Fitting a minibinder to a C_GCAxxG_C_C family protein

A hydrophobic patch surrounded by lysines and arginines poses a double problem: a binder has to cover the nonpolar surface while leaving the charges paired or exposed to water. An 86-residue helical minibinder faced such a site on its target, a bacterial C_GCAxxG_C_C family protein. Every structure and binding effect described here was computed, not measured.

Target sequence: MTPKDMRKKAVVMMAVQKFHCSQAIAIVGQEKLEKDNDDLIRAMGAFGGGLGGNGEVCGALAGGLAVLGLRYSRAHQEEKENPQMWGAAEELVRRFRDEIVKQNGSILCRDISCVDWKNREQVKAFYNGEKVKDCIRIVGETAMLVGELLERR

Starting binder: DDAFDFAFDLDEVEKKFREIISLILQIMVEFDANSEEMEELLRIAEKLASSPDPDNPEYREAGRKAVKALKNVVELFKEMDEEDRQ

The two are predicted to dock like this:
């Protein structure tokens, strides 16, 4: 699965299958790593809407960091974390900010989506308007960036 | 949500599901985004297109939402293909 394939699949996972932005990235990212862990996808659910619907950090970025953790971090005391995790994570966050959401001027969901997720009228307007396409595009581009980072290793 | 005669409501529901099927096929074939999930979605859409319950307002609303979602995907894939060629 190429980074461009990951972009297409993440778009479909979010727009059609209705996964949260964080989940869509984790689905395609773990597939790229040849992993199949449902509990990871469940764990990413509450990161949606900018950390539990609070408009904080974009869930696509959080999902991307989770994927980098799958590859580079550790789960057991005897394991060593790969120190390249921090360089990869720094590059992900920087390129997300500077390339993917540059026009939005922020990595925060509230600024990117222009939605207060506790306001039903704003949520309806988001899904009926143009901003939903922006977030779906951002999910696709973030999935591709994650895929490119994974391949350079 | 305006008042409708029965014949108009039936035709509108059928048109929406035919449009959904067309968009799914475009995504699967033209943009090479075939998957088990897209094939299952196609099966569901074909079944619903033959549904005998055209008066269910939930079908009309579900149809509008599905068309919008699928159109958004098609538009994004066109934009992405255009950007990749540059």
């Amino acid at each position: 699965m190429t980074p461009k394939d990951m972009r297409k699949k993440a778009v479909v996972m979010m727009a059609v299958q209705k996964f949260h932005c964080s989940q869509a990235i984790a689905i395609v990212g773990q597939e790229k790593l040849e992993k199949d862990n449902d509990d990871l996808i469940r764990a990413m659910g509450a990161f949606g809407g900018g950390l539990g619907g609070n408009g904080e950090v974009c869930g696509a970025l959080a999902g991307g960091l989770a994927v980098l953790g799958l590859r580079y971090s550790r789960a057991h005391q005897e394991e060593k974390e790969n120190p390249q995790m921090w360089g990869a994570a720094e590059e992900l966050v920087r390129r997300f900010r500077d390339e993917i959401v540059k026009q939005n001027g922020s990595i925060l969901c509230r600024d990117i989506s222009c939605v207060d997720w506790k306001n039903r009228e704003q949520v309806k307007a988001f899904y009926n308007g143009e901003k939903v396409k922006d977030c779906i595009r951002i999910v696709g581009e973030t999935a591709m960036l994650v895929g490119e980072l994974l391949e350079r290793r | 949500d305006d008042a409708f005669d029965f014949a108009f409501d039936l035709d509108e529901v059928e048109k929406k599901f035919r449009e959904i099927i067309s968009l799914i096929l475009q995504i699967m074939v033209e943009f090479d985004a075939n998957s088990e999930e897209m094939e299952e979605l196609l099966r569901i859409a074909e079944k619903l297109a033959s549904s005998p319950d055209p008066d269910n307002p939930e079908y009309r609303e579900a149809g509008r939402k599905a068309v919008k979602a699928l159109k958004n995907v098609v538009e994004l894939f066109k934009e992405m293909d255009e950007e990749d060629r540059q």

The starting design, which served as the first lead, relied mainly on its fourth helix. Its V73, L76 and F77 covered target V11, V12 and I136, while its E75 and D84 formed salt bridges. All mutations were made in the binder.

Given E to S at position 37, V to F at position 73 and E to R at position 75, the first mutant was expected to bind less well than the current lead. The binder sat differently, with F73 reaching beyond target V11 to A15 and V16. However, S37 let go of target Q17, and R75 gave up the salt bridge to target K133, losses that may have outweighed the extra packing.

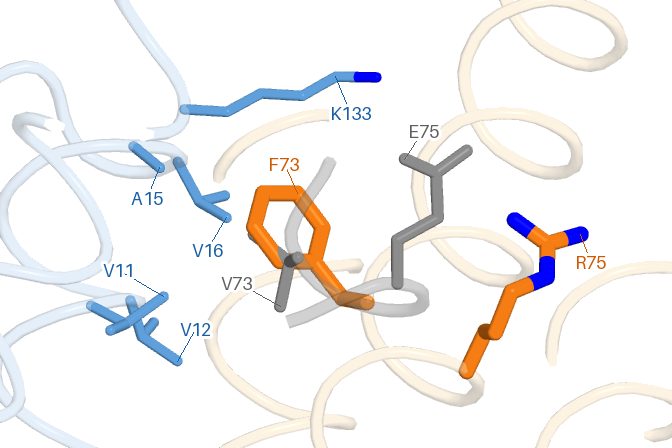
V to F at position 73 and E to R at position 75, with old side chains gray, new ones orange, and target residues including V11, V16 and K133 blue. The close-ups each come from a single predicted structure, whose polar contacts are dashed; the description keeps to bonds found in a majority of the models.

For K to R at position 68, V to L at position 73 and F to I at position 77, the prediction was greatly impaired binding. The original residues had touched target N128, G129, K8, V11 and V12. The mutant could not be placed reliably, so no single mutation could be blamed.

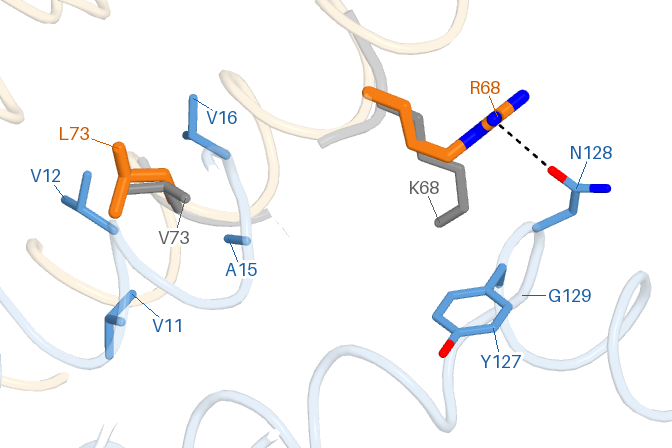
V to L at position 73 and K to R at position 68, near target V11, V12, N128 and G129.

Together, K to Q at position 68, N to D at position 72 and D to M at position 84 sharply lowered predicted affinity. No dependable complex emerged. Methionine could not have kept the salt bridges from binder D84 to target K4 and R7, which was one possible cause.

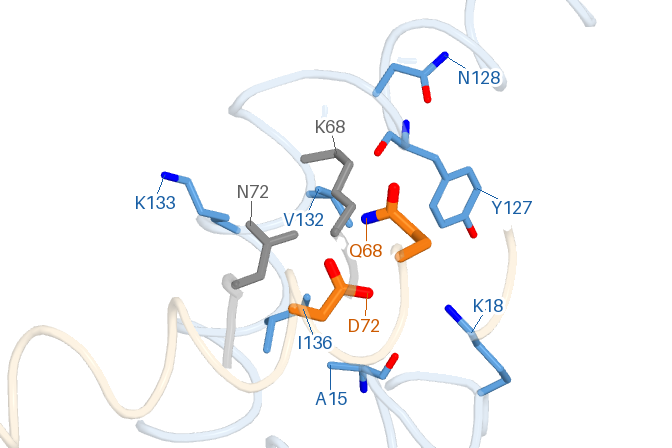
K to Q at position 68 and N to D at position 72, overlaid on the earlier pose near target N128 and K133.

With L to F at position 70, V to A at position 73 and D to E at position 84, modelled binding trailed the current lead's by far. F70 gained packing against target V16, but A73 only grazed target V11, and E84 kept a salt bridge to target R7 while losing the one to K4. Either loss could have mattered.

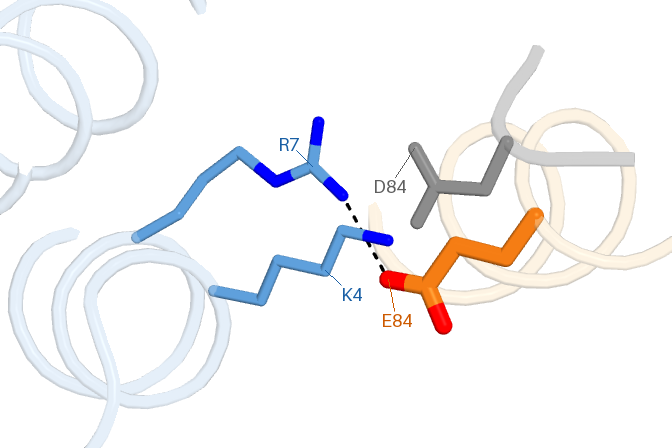
D to E at position 84, beside target K4 and R7.

The binder with only N to D at position 72 was predicted to bind about as avidly as the current lead. Asparagine had rested against target K133, whereas aspartate merely brushed it and V132. Placing an opposite charge nearby did not produce a salt bridge.

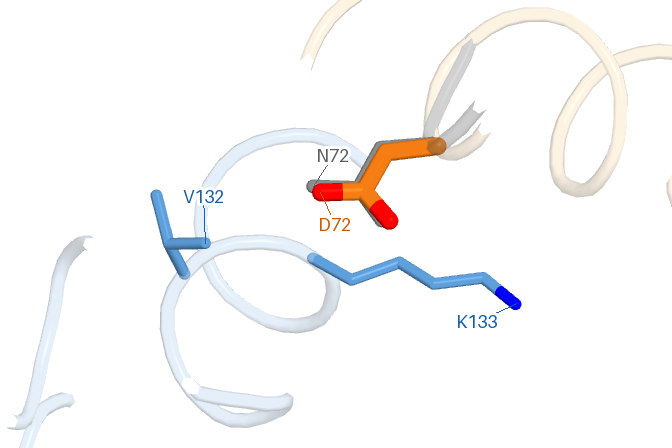
N to D at position 72, beside target V132 and K133.

Given A to L at position 7, the mutant was expected to roughly equal the current lead in binding. Neither residue, in the first helix, made lasting contact with the target.

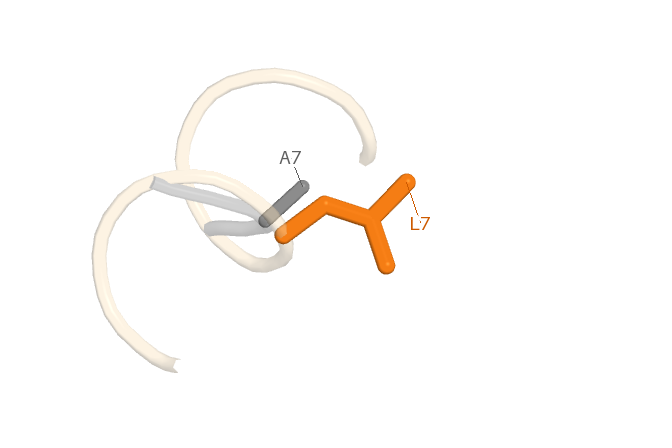
A to L at position 7, with no target residue close enough to draw.

The computed result for K to Q at position 68, E to Y at position 75 and D to Q at position 84 was severely impaired binding. No reliable arrangement was found. The mutations removed the acids that had paired with target K133, K4 and R7, perhaps loosening the fourth helix's hold.

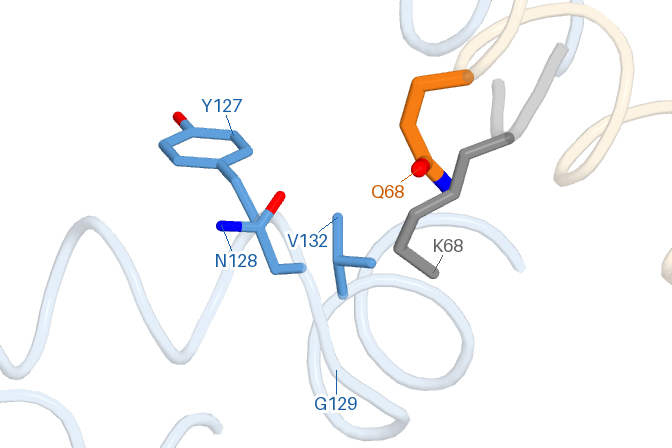
K to Q at position 68, near target Y127, N128, G129 and V132.

Changing Q to F at position 26 greatly raised predicted affinity. The glutamine, in the second helix, had no stable partner, but phenylalanine lay against target K9, V12, M13 and Q17, probably burying nonpolar surface. The binder shifted, bringing its A3 to target R120 and V123 and its F4 to target G53. Binder F31 lost a hydrogen bond to target K8, and F77 left target V12. This mutant became the current lead.

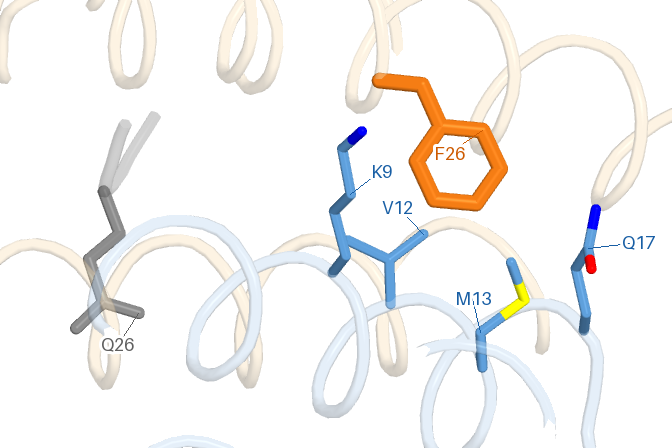
Q to F at position 26, with the old binder overlaid on the new pose near target K9, V12, M13 and Q17.

With A to I at position 69, E to N at position 75 and F to E at position 77, predicted binding fell far behind the current lead's. The complex could not be modelled with confidence. Crowding near target A15 and V16, losing the bridge to target K133, or putting a charge against target V11 could each have contributed.

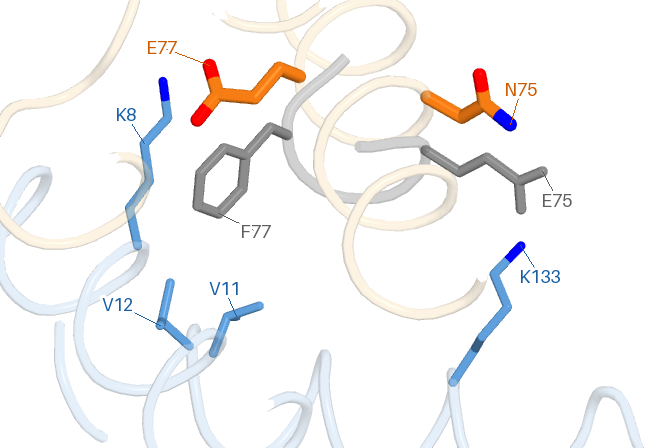
F to E at position 77 and E to N at position 75, overlaid on the earlier pose near target K8, V11 and K133.

The binder with E to Y at position 79 was expected to bind about as tightly as the current lead. Tyrosine found no lasting partner, and the glutamate's salt bridge to target R137 disappeared, suggesting that this pair was dispensable.

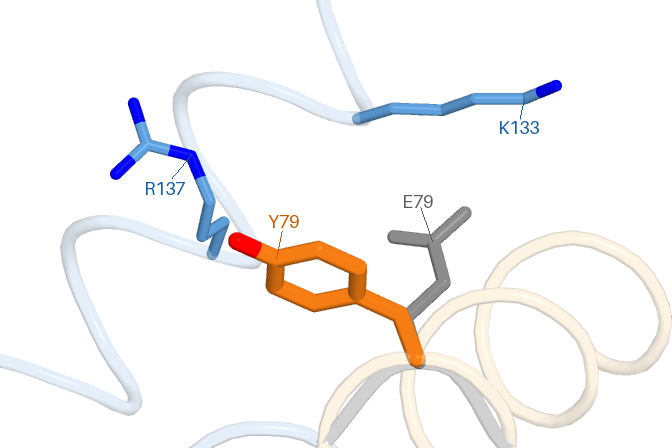
E to Y at position 79, near target K133 and R137.

Given E to G at position 30, the mutant was predicted to fall short of the current lead in binding. Neither residue held the target, though binder S22 and F26 lost packing against target V16 and Q17, respectively. Flexible glycine may have destabilized the second helix.

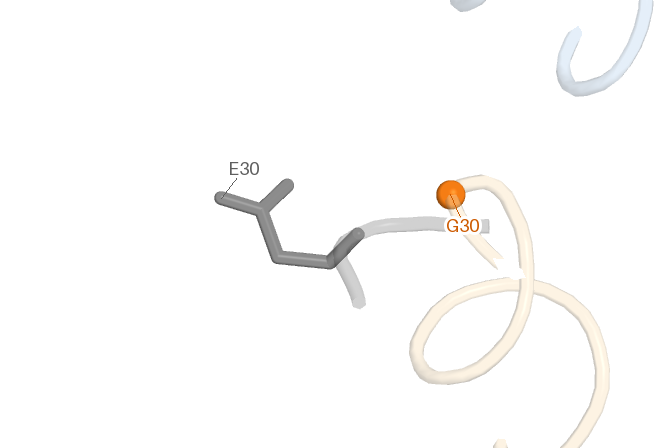
E to G at position 30, with the old binder overlaid on the new pose and no target residue close enough to draw.

For F to Y at position 77, the prediction was essentially unaltered binding. The ring stayed against target K8 and V11, and tyrosine added a hydrogen bond to that lysine's backbone. The bond may only have repaid the cost of taking the hydroxyl out of water.

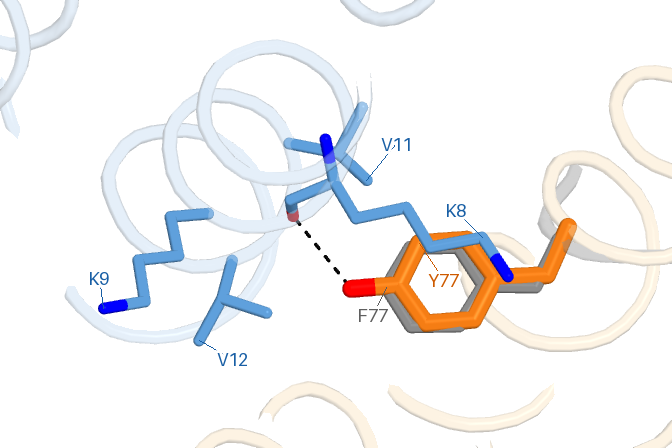
F to Y at position 77, beside target K8, K9, V11 and V12.

On its own, A to L at position 69 sharply lowered predicted affinity. Alanine had lightly touched target A15 and V16, and with leucine no trustworthy placement emerged. As with the earlier isoleucine, there was probably too little room.

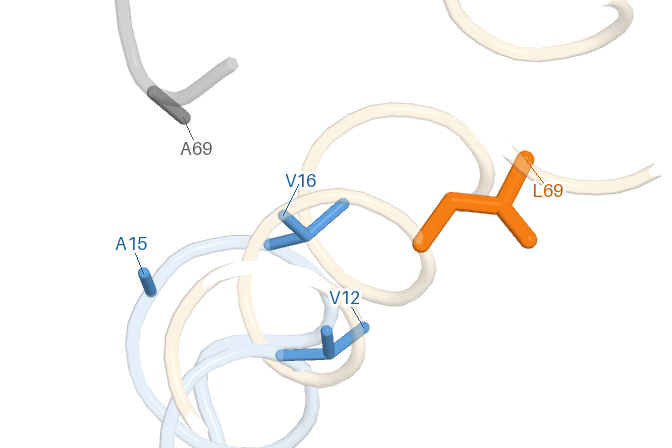
A to L at position 69, overlaid on the earlier pose near target V12, A15 and V16.

With L to A at position 25, V to I at position 29 and P to E at position 57, modelled binding surpassed the current lead's. A25 still met target V12, I29 kept target K8 and K9 but left D5, and position 57 stayed out of contact. Binder A69 settled against target V16, while F26 left target Q17. The helices may have fitted more snugly, though no mutation could be credited alone. All three were carried forward with F26.

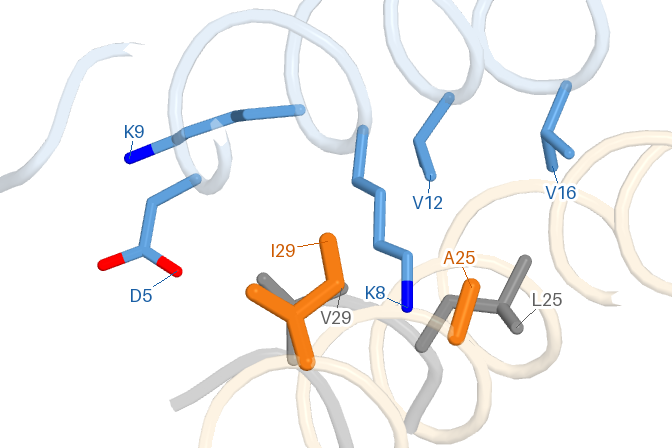
V to I at position 29 and L to A at position 25, near target D5, K8, K9 and V12.

The binder with L to F at position 76 was expected to bind far less avidly than the current lead. Leucine had nestled against target I136 and R137. The mutant gave no credible complex, possibly because the rigid ring did not fit there.

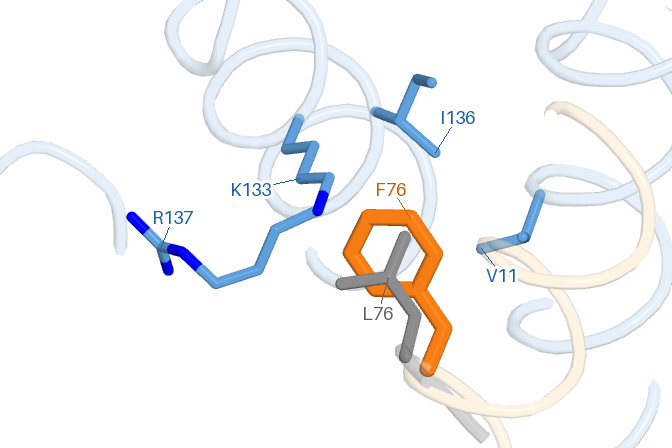
L to F at position 76, near target V11, K133, I136 and R137.

Given A to Q at position 3, the mutant was expected to roughly match the current lead in binding. Alanine's contact with target K118 vanished, as did first-helix contacts with target G49, R120 and K18, so this edge of the interface appeared tolerant.

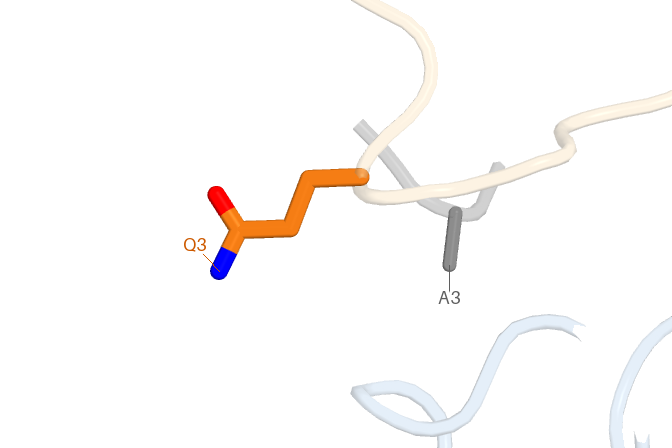
A to Q at position 3, with the old binder overlaid on the new pose and no target residue close enough to draw.

For A to Q at position 3, I to V at position 21 and N to S at position 56, the computed result was greatly impaired binding. The first helix again shed contacts, now including that of F4 with target W117. Binder V21 still met target V16, and loop position 56 had no partner before or after. Since Q3 alone was tolerated, the other mutations or the combination were likely responsible, but the contacts did not clearly explain the drop.

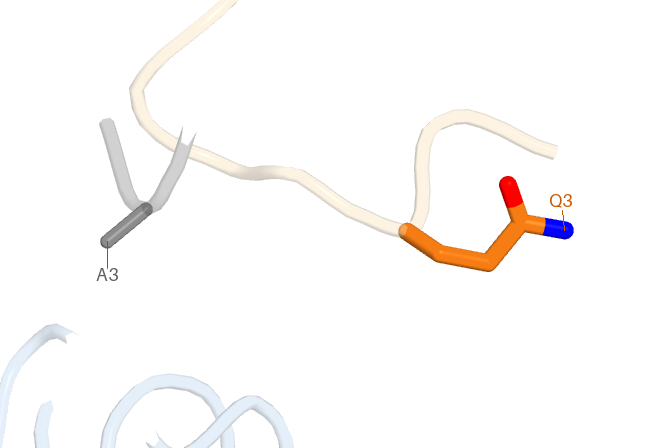
A to Q at position 3 in the triple mutant, with the old binder overlaid on the new pose and no target residue close enough to draw.

Changing S to T at position 22 left predicted affinity about the same. Threonine preserved the hydrogen bond to target Q17 and exchanged packing against target V16 for V12, suggesting that either small hydroxyl side chain served.

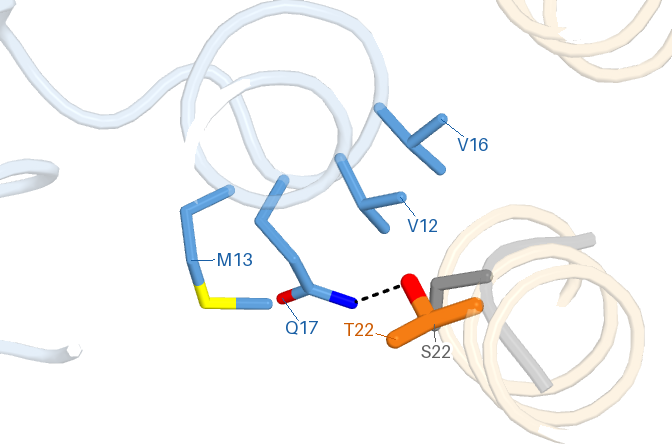
S to T at position 22, near target V12, M13, V16 and Q17.

The best design carried A25, F26, I29 and E57. It had a confidently modelled interface and was predicted to bind far better than the starting design.

Final binder: DDAFDFAFDLDEVEKKFREIISLIAFIMIEFDANSEEMEELLRIAEKLASSPDPDNEEYREAGRKAVKALKNVVELFKEMDEEDRQ

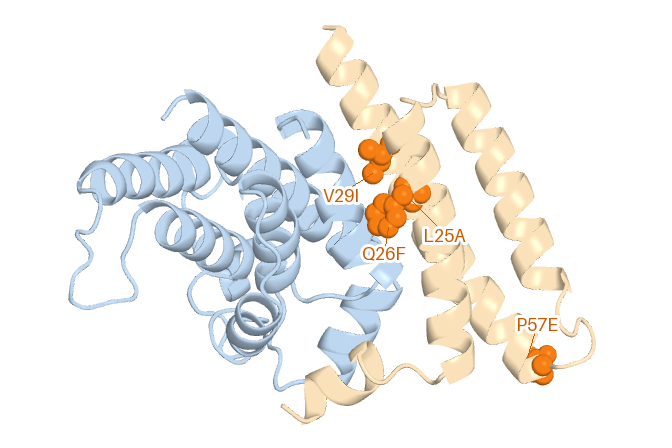
The final complex, with the target pale blue, the binder pale orange and side chains that differ from the start as orange spheres.

Overall, the predictions favored nonpolar cover for target V11, V12, M13 and V16, sized to the available space. The clearest gain came from phenylalanine at binder position 26, flanked in the best design by A25 and I29, with I21 and a small hydroxyl residue at 22 nearby. On the binder's fourth helix, they favored alanine at 69, leucine at 76, an aromatic ring at 77 and, judging only from combined mutations, valine at 73. Binder F4, F6 and F8 extended the interface toward target W117, R120 and Y127, though they were never varied.

Around this core, the predictions favored keeping the binder's acids at 75 and 84, facing target K133, K4 and R7, and its K68 by target N128, again on evidence from combinations. They argued against extra bulk at binder positions 69 and 76 and against glycine at helical position 30.